Mutating a minibinder against a 7-cyano-7-deazaguanine reductase

The target is NADPH-dependent 7-cyano-7-deazaguanine reductase from Deltaproteobacteria: MANDLPEKHGTKLIAEAKLEPIEFKYQDPPSLIYFTCPEGTSLCPRSGFPDFWTAHIWYVPQKYLVELKSLKIYINKFRNESHYHEELAHLILRDLVEVLRPHYLKIVMDYTRRGNIQTDVIVERFEPSYQGPRAPEWKVRYDFR

The starting design is a 91-residue minibinder: GVTLNLIDEDGDILELEVDLDEVEKQKKRGMNLIYGISDDDDFYYVMVKKLDDGNRYRVKVYNDKGDFVAVKEFDEDDEDEVFIDLDDANQ

A model of the two together, with the target as the first chain:
Amino acid sequence: MANDLPEKHGTKLIAEAKLEPIEFKYQDPPSLIYFTCPEGTSLCPRSGFPDFWTAHIWYVPQKYLVELKSLKIYINKFRNESHYHEELAHLILRDLVEVLRPHYLKIVMDYTRRGNIQTDVIVERFEPSYQGPRAPEWKVRYDFR
Amino acid sequence: GVTLNLIDEDGDILELEVDLDEVEKQKKRGMNLIYGISDDDDFYYVMVKKLDDGNRYRVKVYNDKGDFVAVKEFDEDDEDEVFIDLDDANQ
Repeated sequence: MANDLPEKHGTKLIAEAKLEPIEFKYQDPPSLIYFTCPEGTSLCPRSGFPDFWTAHIWYVPQKYLVELKSLKIYINKFRNESHYHEELAHLILRDLVEVLRPHYLKIVMDYTRRGNIQTDVIVERFEPSYQGPRAPEWKVRYDFR
Repeated sequence: GVTLNLIDEDGDILELEVDLDEVEKQKKRGMNLIYGISDDDDFYYVMVKKLDDGNRYRVKVYNDKGDFVAVKEFDEDDEDEVFIDLDDANQ
């Protein structure tokens, strides 16, 4: 016979912490929204050591802005999660798209320099009908194409 | 660029770096440019618009519920830093 224990509401809420949408009030003219999340950290899957990063996020909202406290909590939870650099960028993009359904979203994961190598992971998404302006071009330290 | 210094009711400063060339580019594209910024407990949206009058800009600050907090104008030629008192809605 299974033992039915009460559910721990606090523990469940922390495990389910999610990005939250809020009402978008600034639709005419359209708005480009920009954030930096400068204190990002996550664990390297191979070594277990922390990676450090700044997330740069641009989006053109359709119906929703992200509630900024929920974004802070969402970013901070990665400190305990193992992610490859490119996987994390795509995960954040997917989660933001799911909650906000923006016309346009761009994320740059600006990883802290290791030796002489700067790593930027750039992900960008357009809704199929979007023909409006994009975020600024991301300038890397190197002159790559 | 310009540094916007948002001064809260306790005198603490929240700094925001603004690329004024980008503000002007987005105006030419017909878009507002809005920054999201926070410290530990305070969260703001900051709209920066280039005015039609010379090298002047307007900054409007909103809380994260979308309520108006403060507005200030400045001239790019005169200032590298702008201080915005969040307890003074109209300068």

The binder's third strand, residues 31 to 36, pairs with the target's backbone from P30 to Y34. Its first helix reaches a target loop around P133, while its fourth strand meets the target's L65 and helical L68, K69 and K72. All structures and effects on binding here are computed rather than measured, reflecting how a structure prediction model judges the interface.

Problem: Round 1 puts N32L and L33I into the binder's pairing strand. How does it fare?

Solution: It scores below the starting design. The pose shifts, binder position 32 loses its backbone hydrogen bonds to the target's P30 and L32, and position 33 now bonds to the target's Y34. The strand seems to slip out of register.

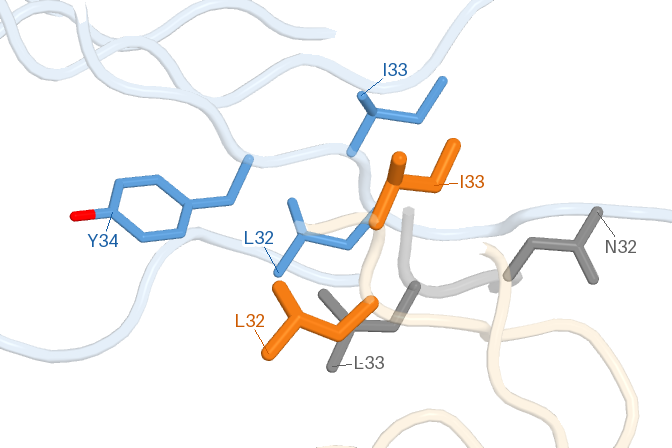
N32L and L33I near target L32, I33 and Y34, with the old binder laid onto the new pose, old side chains gray, new ones orange and target residues blue. In every panel, a dashed line is a polar contact in that particular model; only those that persist from model to model count as bonds in the text.

Problem: What do R29Q, in the first helix, and Y45R, in the fourth strand, do in round 2?

Solution: Predicted affinity is about unchanged, and neither is kept. Binder Q29 loses a hydrogen bond to the target's R134 backbone. Binder R45 holds on to target L65, V66 and L68 but gives up I33 and F35. New contacts between binder D64 and target L68 may compensate.

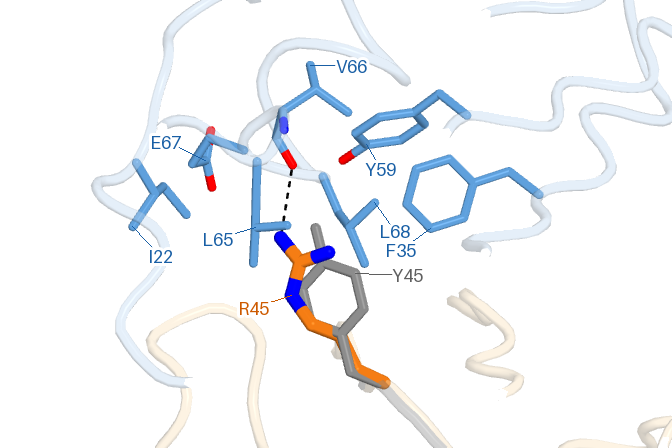
Y45R among target F35, L65, V66 and L68.

Problem: Round 3 combines the strand mutations I34L and F43I. What happens?

Solution: The pair underperforms in silico. Binder L34 keeps its backbone pairing but no longer rests against target S31 and I33. The smaller I43 loses touch with target K72, as does the backbone of binder D40. Thinner packing at either site could be responsible.

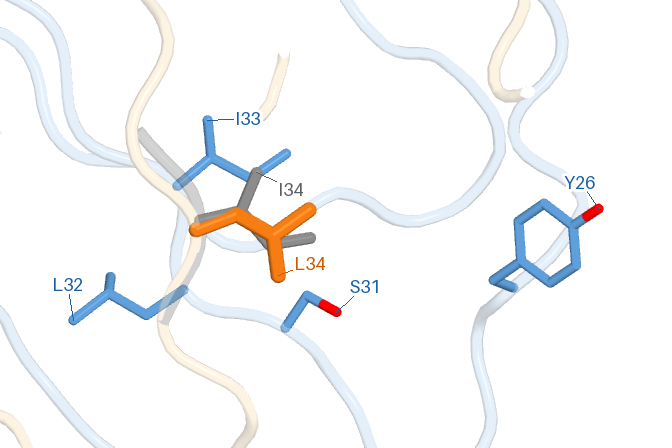
I34L beside target S31, L32 and I33.

Problem: How about I34F with the loop mutation D64N in round 4?

Solution: Predicted affinity increases, making this the best design so far. Binder F34 touches the same residues as isoleucine did. Binder D64 sat near the target's similarly negative E67, whereas neutral N64 hydrogen-bonds to E67 and the L68 backbone and nestles against both. Trading repulsion for hydrogen bonds is a plausible reason, though this round cannot separate the mutations.

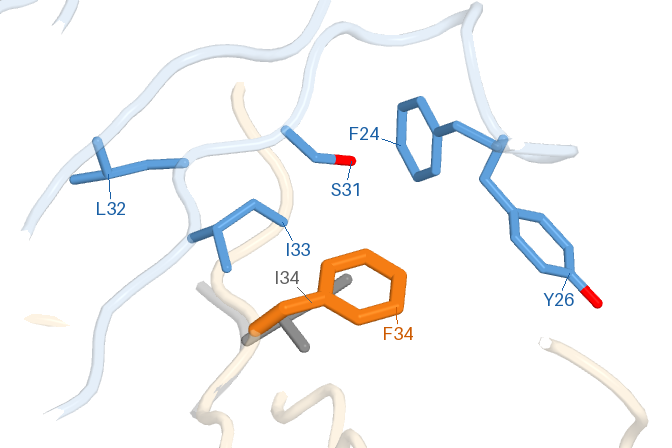
I34F with target F24, Y26, S31 and I33.

Problem: Round 5 adds Y45F and the loop mutation K65L to that design. What follows?

Solution: The variant scores below its parent. Binder F45 retains hydrophobic packing, but without a hydroxyl it loses hydrogen bonds to target Y59 and the V66 backbone. That looks like the cost, since binder position 65 only grazes target I22 either way.

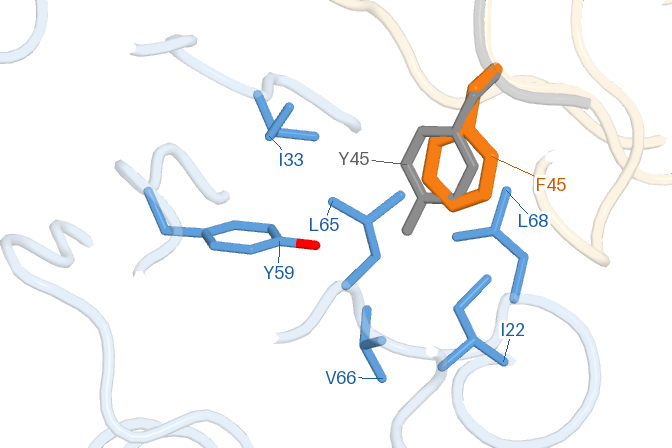
Y45F surrounded by target I33, Y59, L65, V66 and L68.

Problem: What if round 6 places E24K in the first helix and restores isoleucine with F34I?

Solution: The design scores about level, so neither mutation carries forward. Binder position 24 has no lasting target contact, and position 34 keeps the same partners. This suggests that D64N drove the gain in round 4.

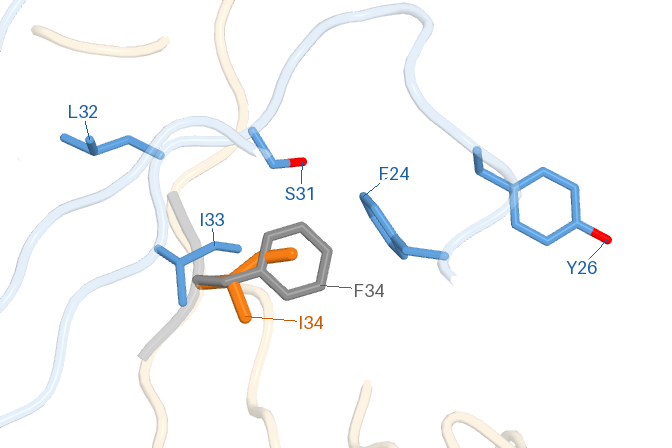
F34I next to target S31, L32 and I33.

Problem: Round 7 tries Y62R in the fifth strand and G66F in the following loop. Which way does it go?

Solution: Predicted affinity decreases. Binder Y62 lay against target Y26, while arginine finds no stable partner. Binder F66 reaches target F24, Y26 and L65, but this apparently cannot make up for losing the tyrosine ring or glycine's flexibility.

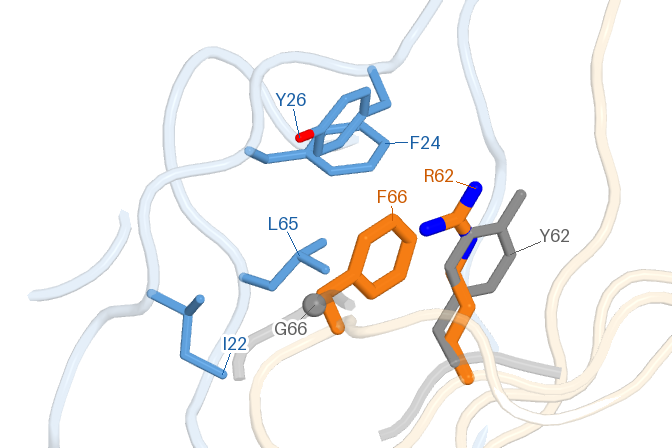
G66F and Y62R near target I22, F24, Y26 and L65.

Problem: Where do L33I and N64F leave the design in round 8?

Solution: They score below the best design so far. Binder I33 only brushes target L32, where leucine fitted closely. Binder F64 still touches target E67 but cannot form asparagine's hydrogen bonds to E67 and L68. Both losses may matter.

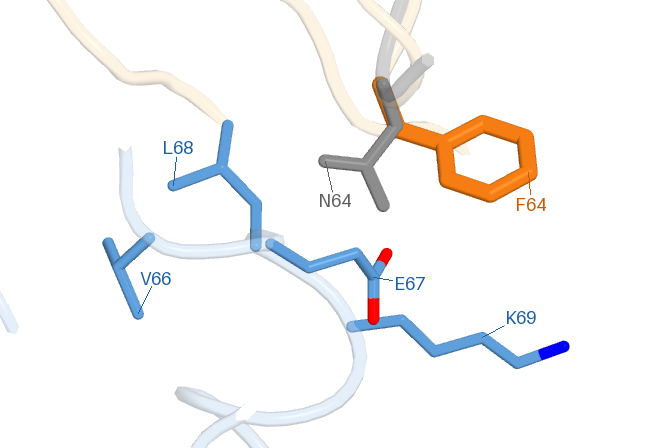
N64F beside target V66, E67, L68 and K69.

Problem: Round 9 changes the pairing strand with N32S and F34Y. What is the effect?

Solution: This version underperforms in silico. Backbone pairing survives, and binder Y34 adds contact with target Y26, but the shorter S32 no longer leans on target P29 and S31. The cost could be that lost packing or the burial of tyrosine's polar hydroxyl.

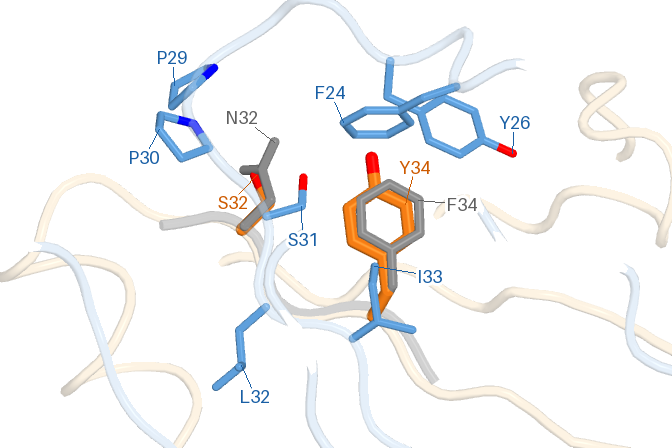
F34Y and N32S with target Y26, P29, S31 and I33.

Problem: What comes of pairing F34I with Y62F in round 10?

Solution: The pair outperforms the best design so far in silico, and both are kept. Binder I34 adds target F24 to its partners, while F62 stays against target Y26. Since F34I brought no gain in round 6, removing the hydroxyl at 62 may suit this aromatic patch, alone or together with isoleucine.

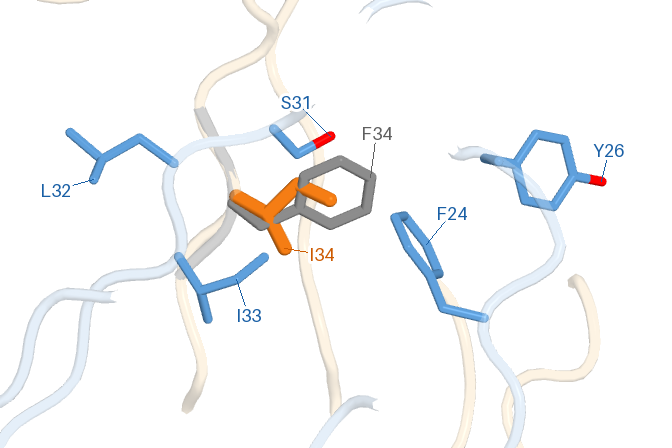
F34I among target F24, Y26, S31 and I33.

Problem: Round 11 applies I34L and F43I to the updated design. How do they do here?

Solution: Predicted affinity decreases sharply. Binder L34 loses target S31, I43 loses target K72, and N64 no longer packs against target L68. Binder F62 picks up target F24, evidently too little to compensate. As in round 3, side-chain shape appears to matter beyond hydrophobicity.

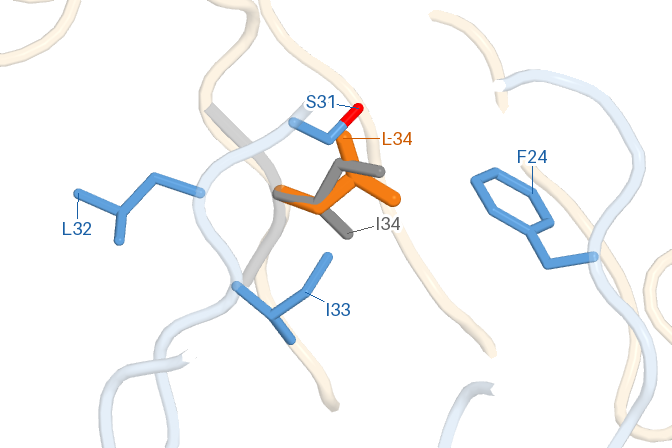
I34L alongside target F24, S31, L32 and I33.

Problem: What about the loop mutation D40N with F62W in round 12?

Solution: The result scores below the best design so far. Binder position 40 keeps its backbone hydrogen bond to target K72, and W62 adds a hydrogen bond to target Y26, so the contacts do not explain the drop. Removing a negative charge near that lysine might contribute.

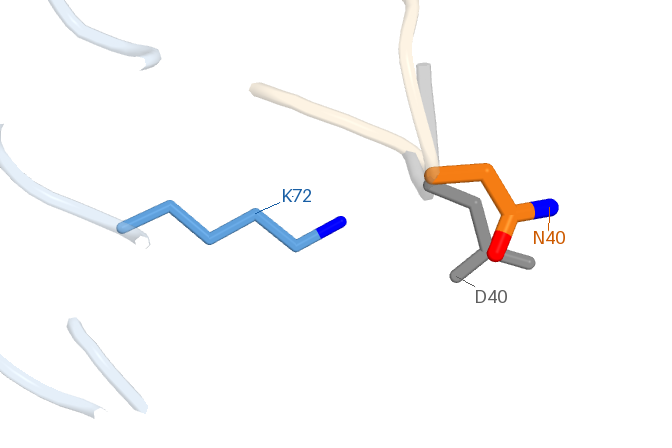
D40N near target K72.

Problem: Round 13 brings Q26L to the first helix and M31F to the pairing strand. What is the verdict?

Solution: Predicted affinity increases, and both join the best design so far. Binder L26 touches target P133 as well as L32, while F31 trades target L32 for G132 and retains P30, S31, V60 and P133. Binder R29 also gains a hydrogen bond to the target's Q131 backbone. Together, leucine and phenylalanine probably cover this largely nonpolar surface better.

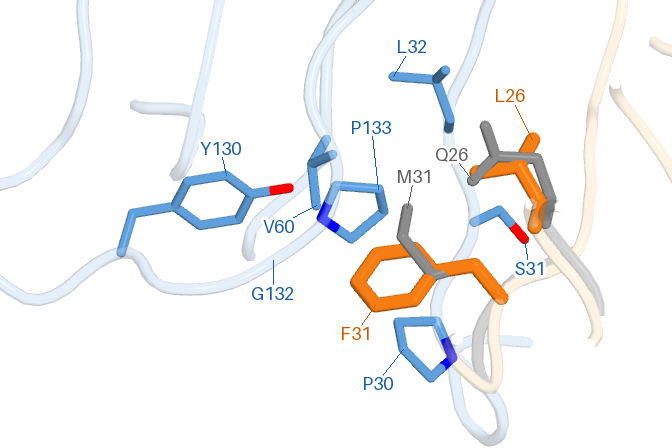
M31F and Q26L with target P30, L32, V60, G132 and P133.

Problem: How does the fourth strand take F43L and Y45R in round 14?

Solution: The variant scores far below its parent. Binder L43 loses target K72, and R45 loses target I33. Y45R was tolerated in round 2, so suspicion falls on F43L or on removing both rings at once, although the surrounding design has also changed.

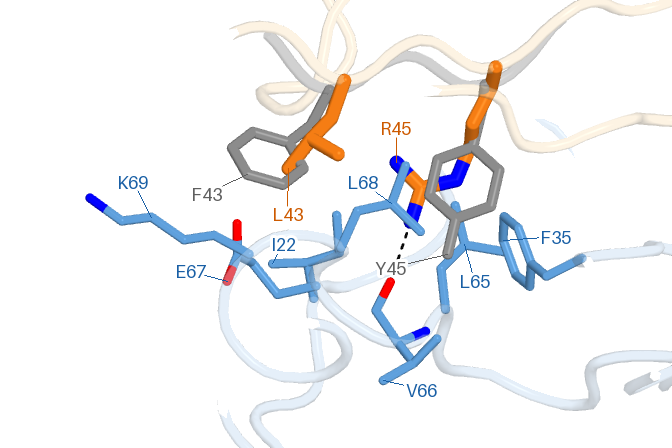
Y45R and F43L near target L65, V66, L68 and K69.

Problem: Round 15 tests N32I and F62M. What do they change?

Solution: They underperform in silico. Binder I32 preserves the backbone pairing and adds contact with target P29. However, M62 holds only target Y26, and both it and binder M47 lose target F24. A flexible chain may cover this aromatic patch less well than a ring.

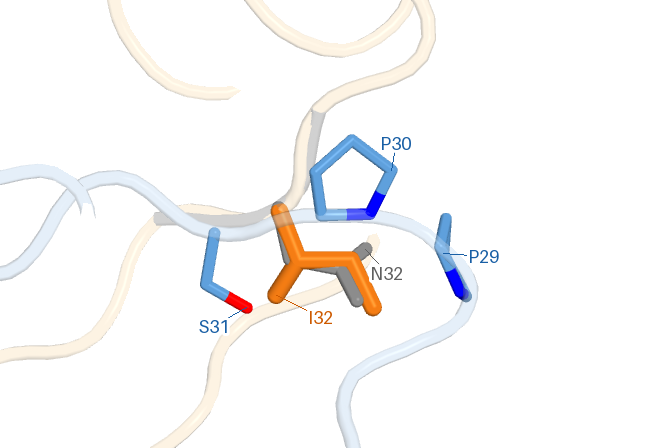
N32I beside target P29, P30 and S31.

Problem: What happens in round 16, with Y35F in the pairing strand and G66V in the loop?

Solution: Predicted affinity decreases steeply. Previously, binder Y35 rested on target Y34 and G66 skimmed target I22, F24 and Y26. The variant cannot be placed reliably, so there are no new contacts to interpret. The missing hydroxyl or a loop strained by valine are both possibilities.

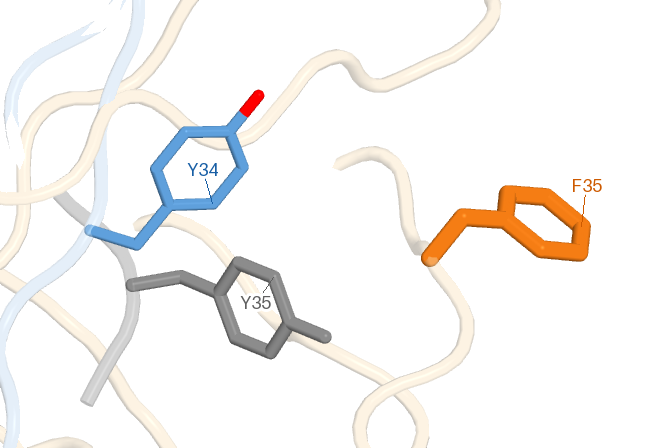
Y35F near target Y34, with the variant laid onto the earlier design's pose.

Problem: Round 17 combines L26H with Y35F. How does that compare?

Solution: It scores far below the best design so far. Both positions keep their partners, while binder E22 loses target P136, and binder M47 and F62 lose target F24. These changes hardly explain so large a fall. Polar histidine may suit its site poorly, and Y35F features in both of these large drops, though never alone.

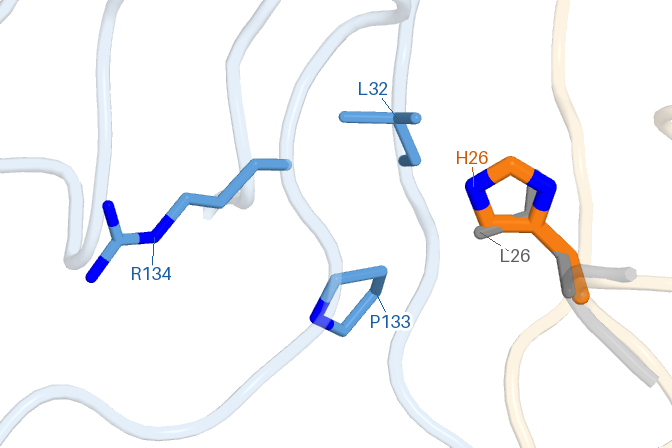
L26H with target L32, P133 and R134.

The best design overall comes from round 13, carries Q26L, M31F, Y62F and D64N, and scores far above the start: GVTLNLIDEDGDILELEVDLDEVEKLKKRGFNLIYGISDDDDFYYVMVKKLDDGNRYRVKVFNNKGDFVAVKEFDEDDEDEVFIDLDDANQ

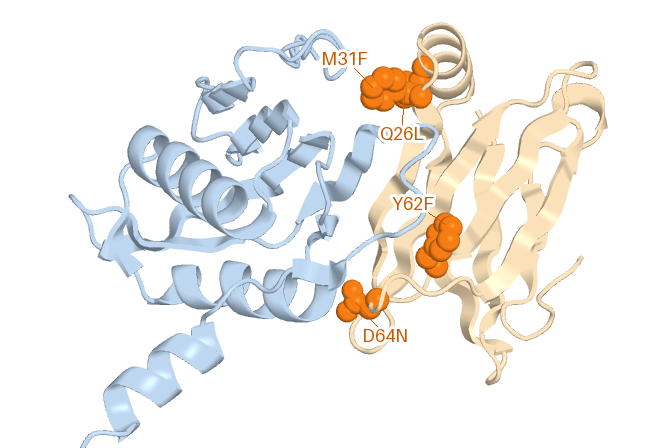
The final complex, with the target pale blue, the binder pale orange and side chains that differ from the start as orange spheres.

The predictions favor a binder strand that pairs with the target's P30 to Y34, keeping binder N32, L33, I34, Y35 and G36, with phenylalanine also tolerated at 34. Around it they favor nonpolar L26 and F31 against the target's P133 region, and F62 against target F24 and Y26. Near the target's L65 to K72, they prefer aromatic F43, hydrogen-bonding Y45 and a neutral, polar N64 facing target E67.

Because mutations came in pairs, the cautions are less certain. The predictions argue against a negative charge or a bulky ring at binder position 64, smaller aliphatic side chains at 43, leucine at 34, removing the hydroxyls at 35 and 45, and replacing N32, L33 or G66.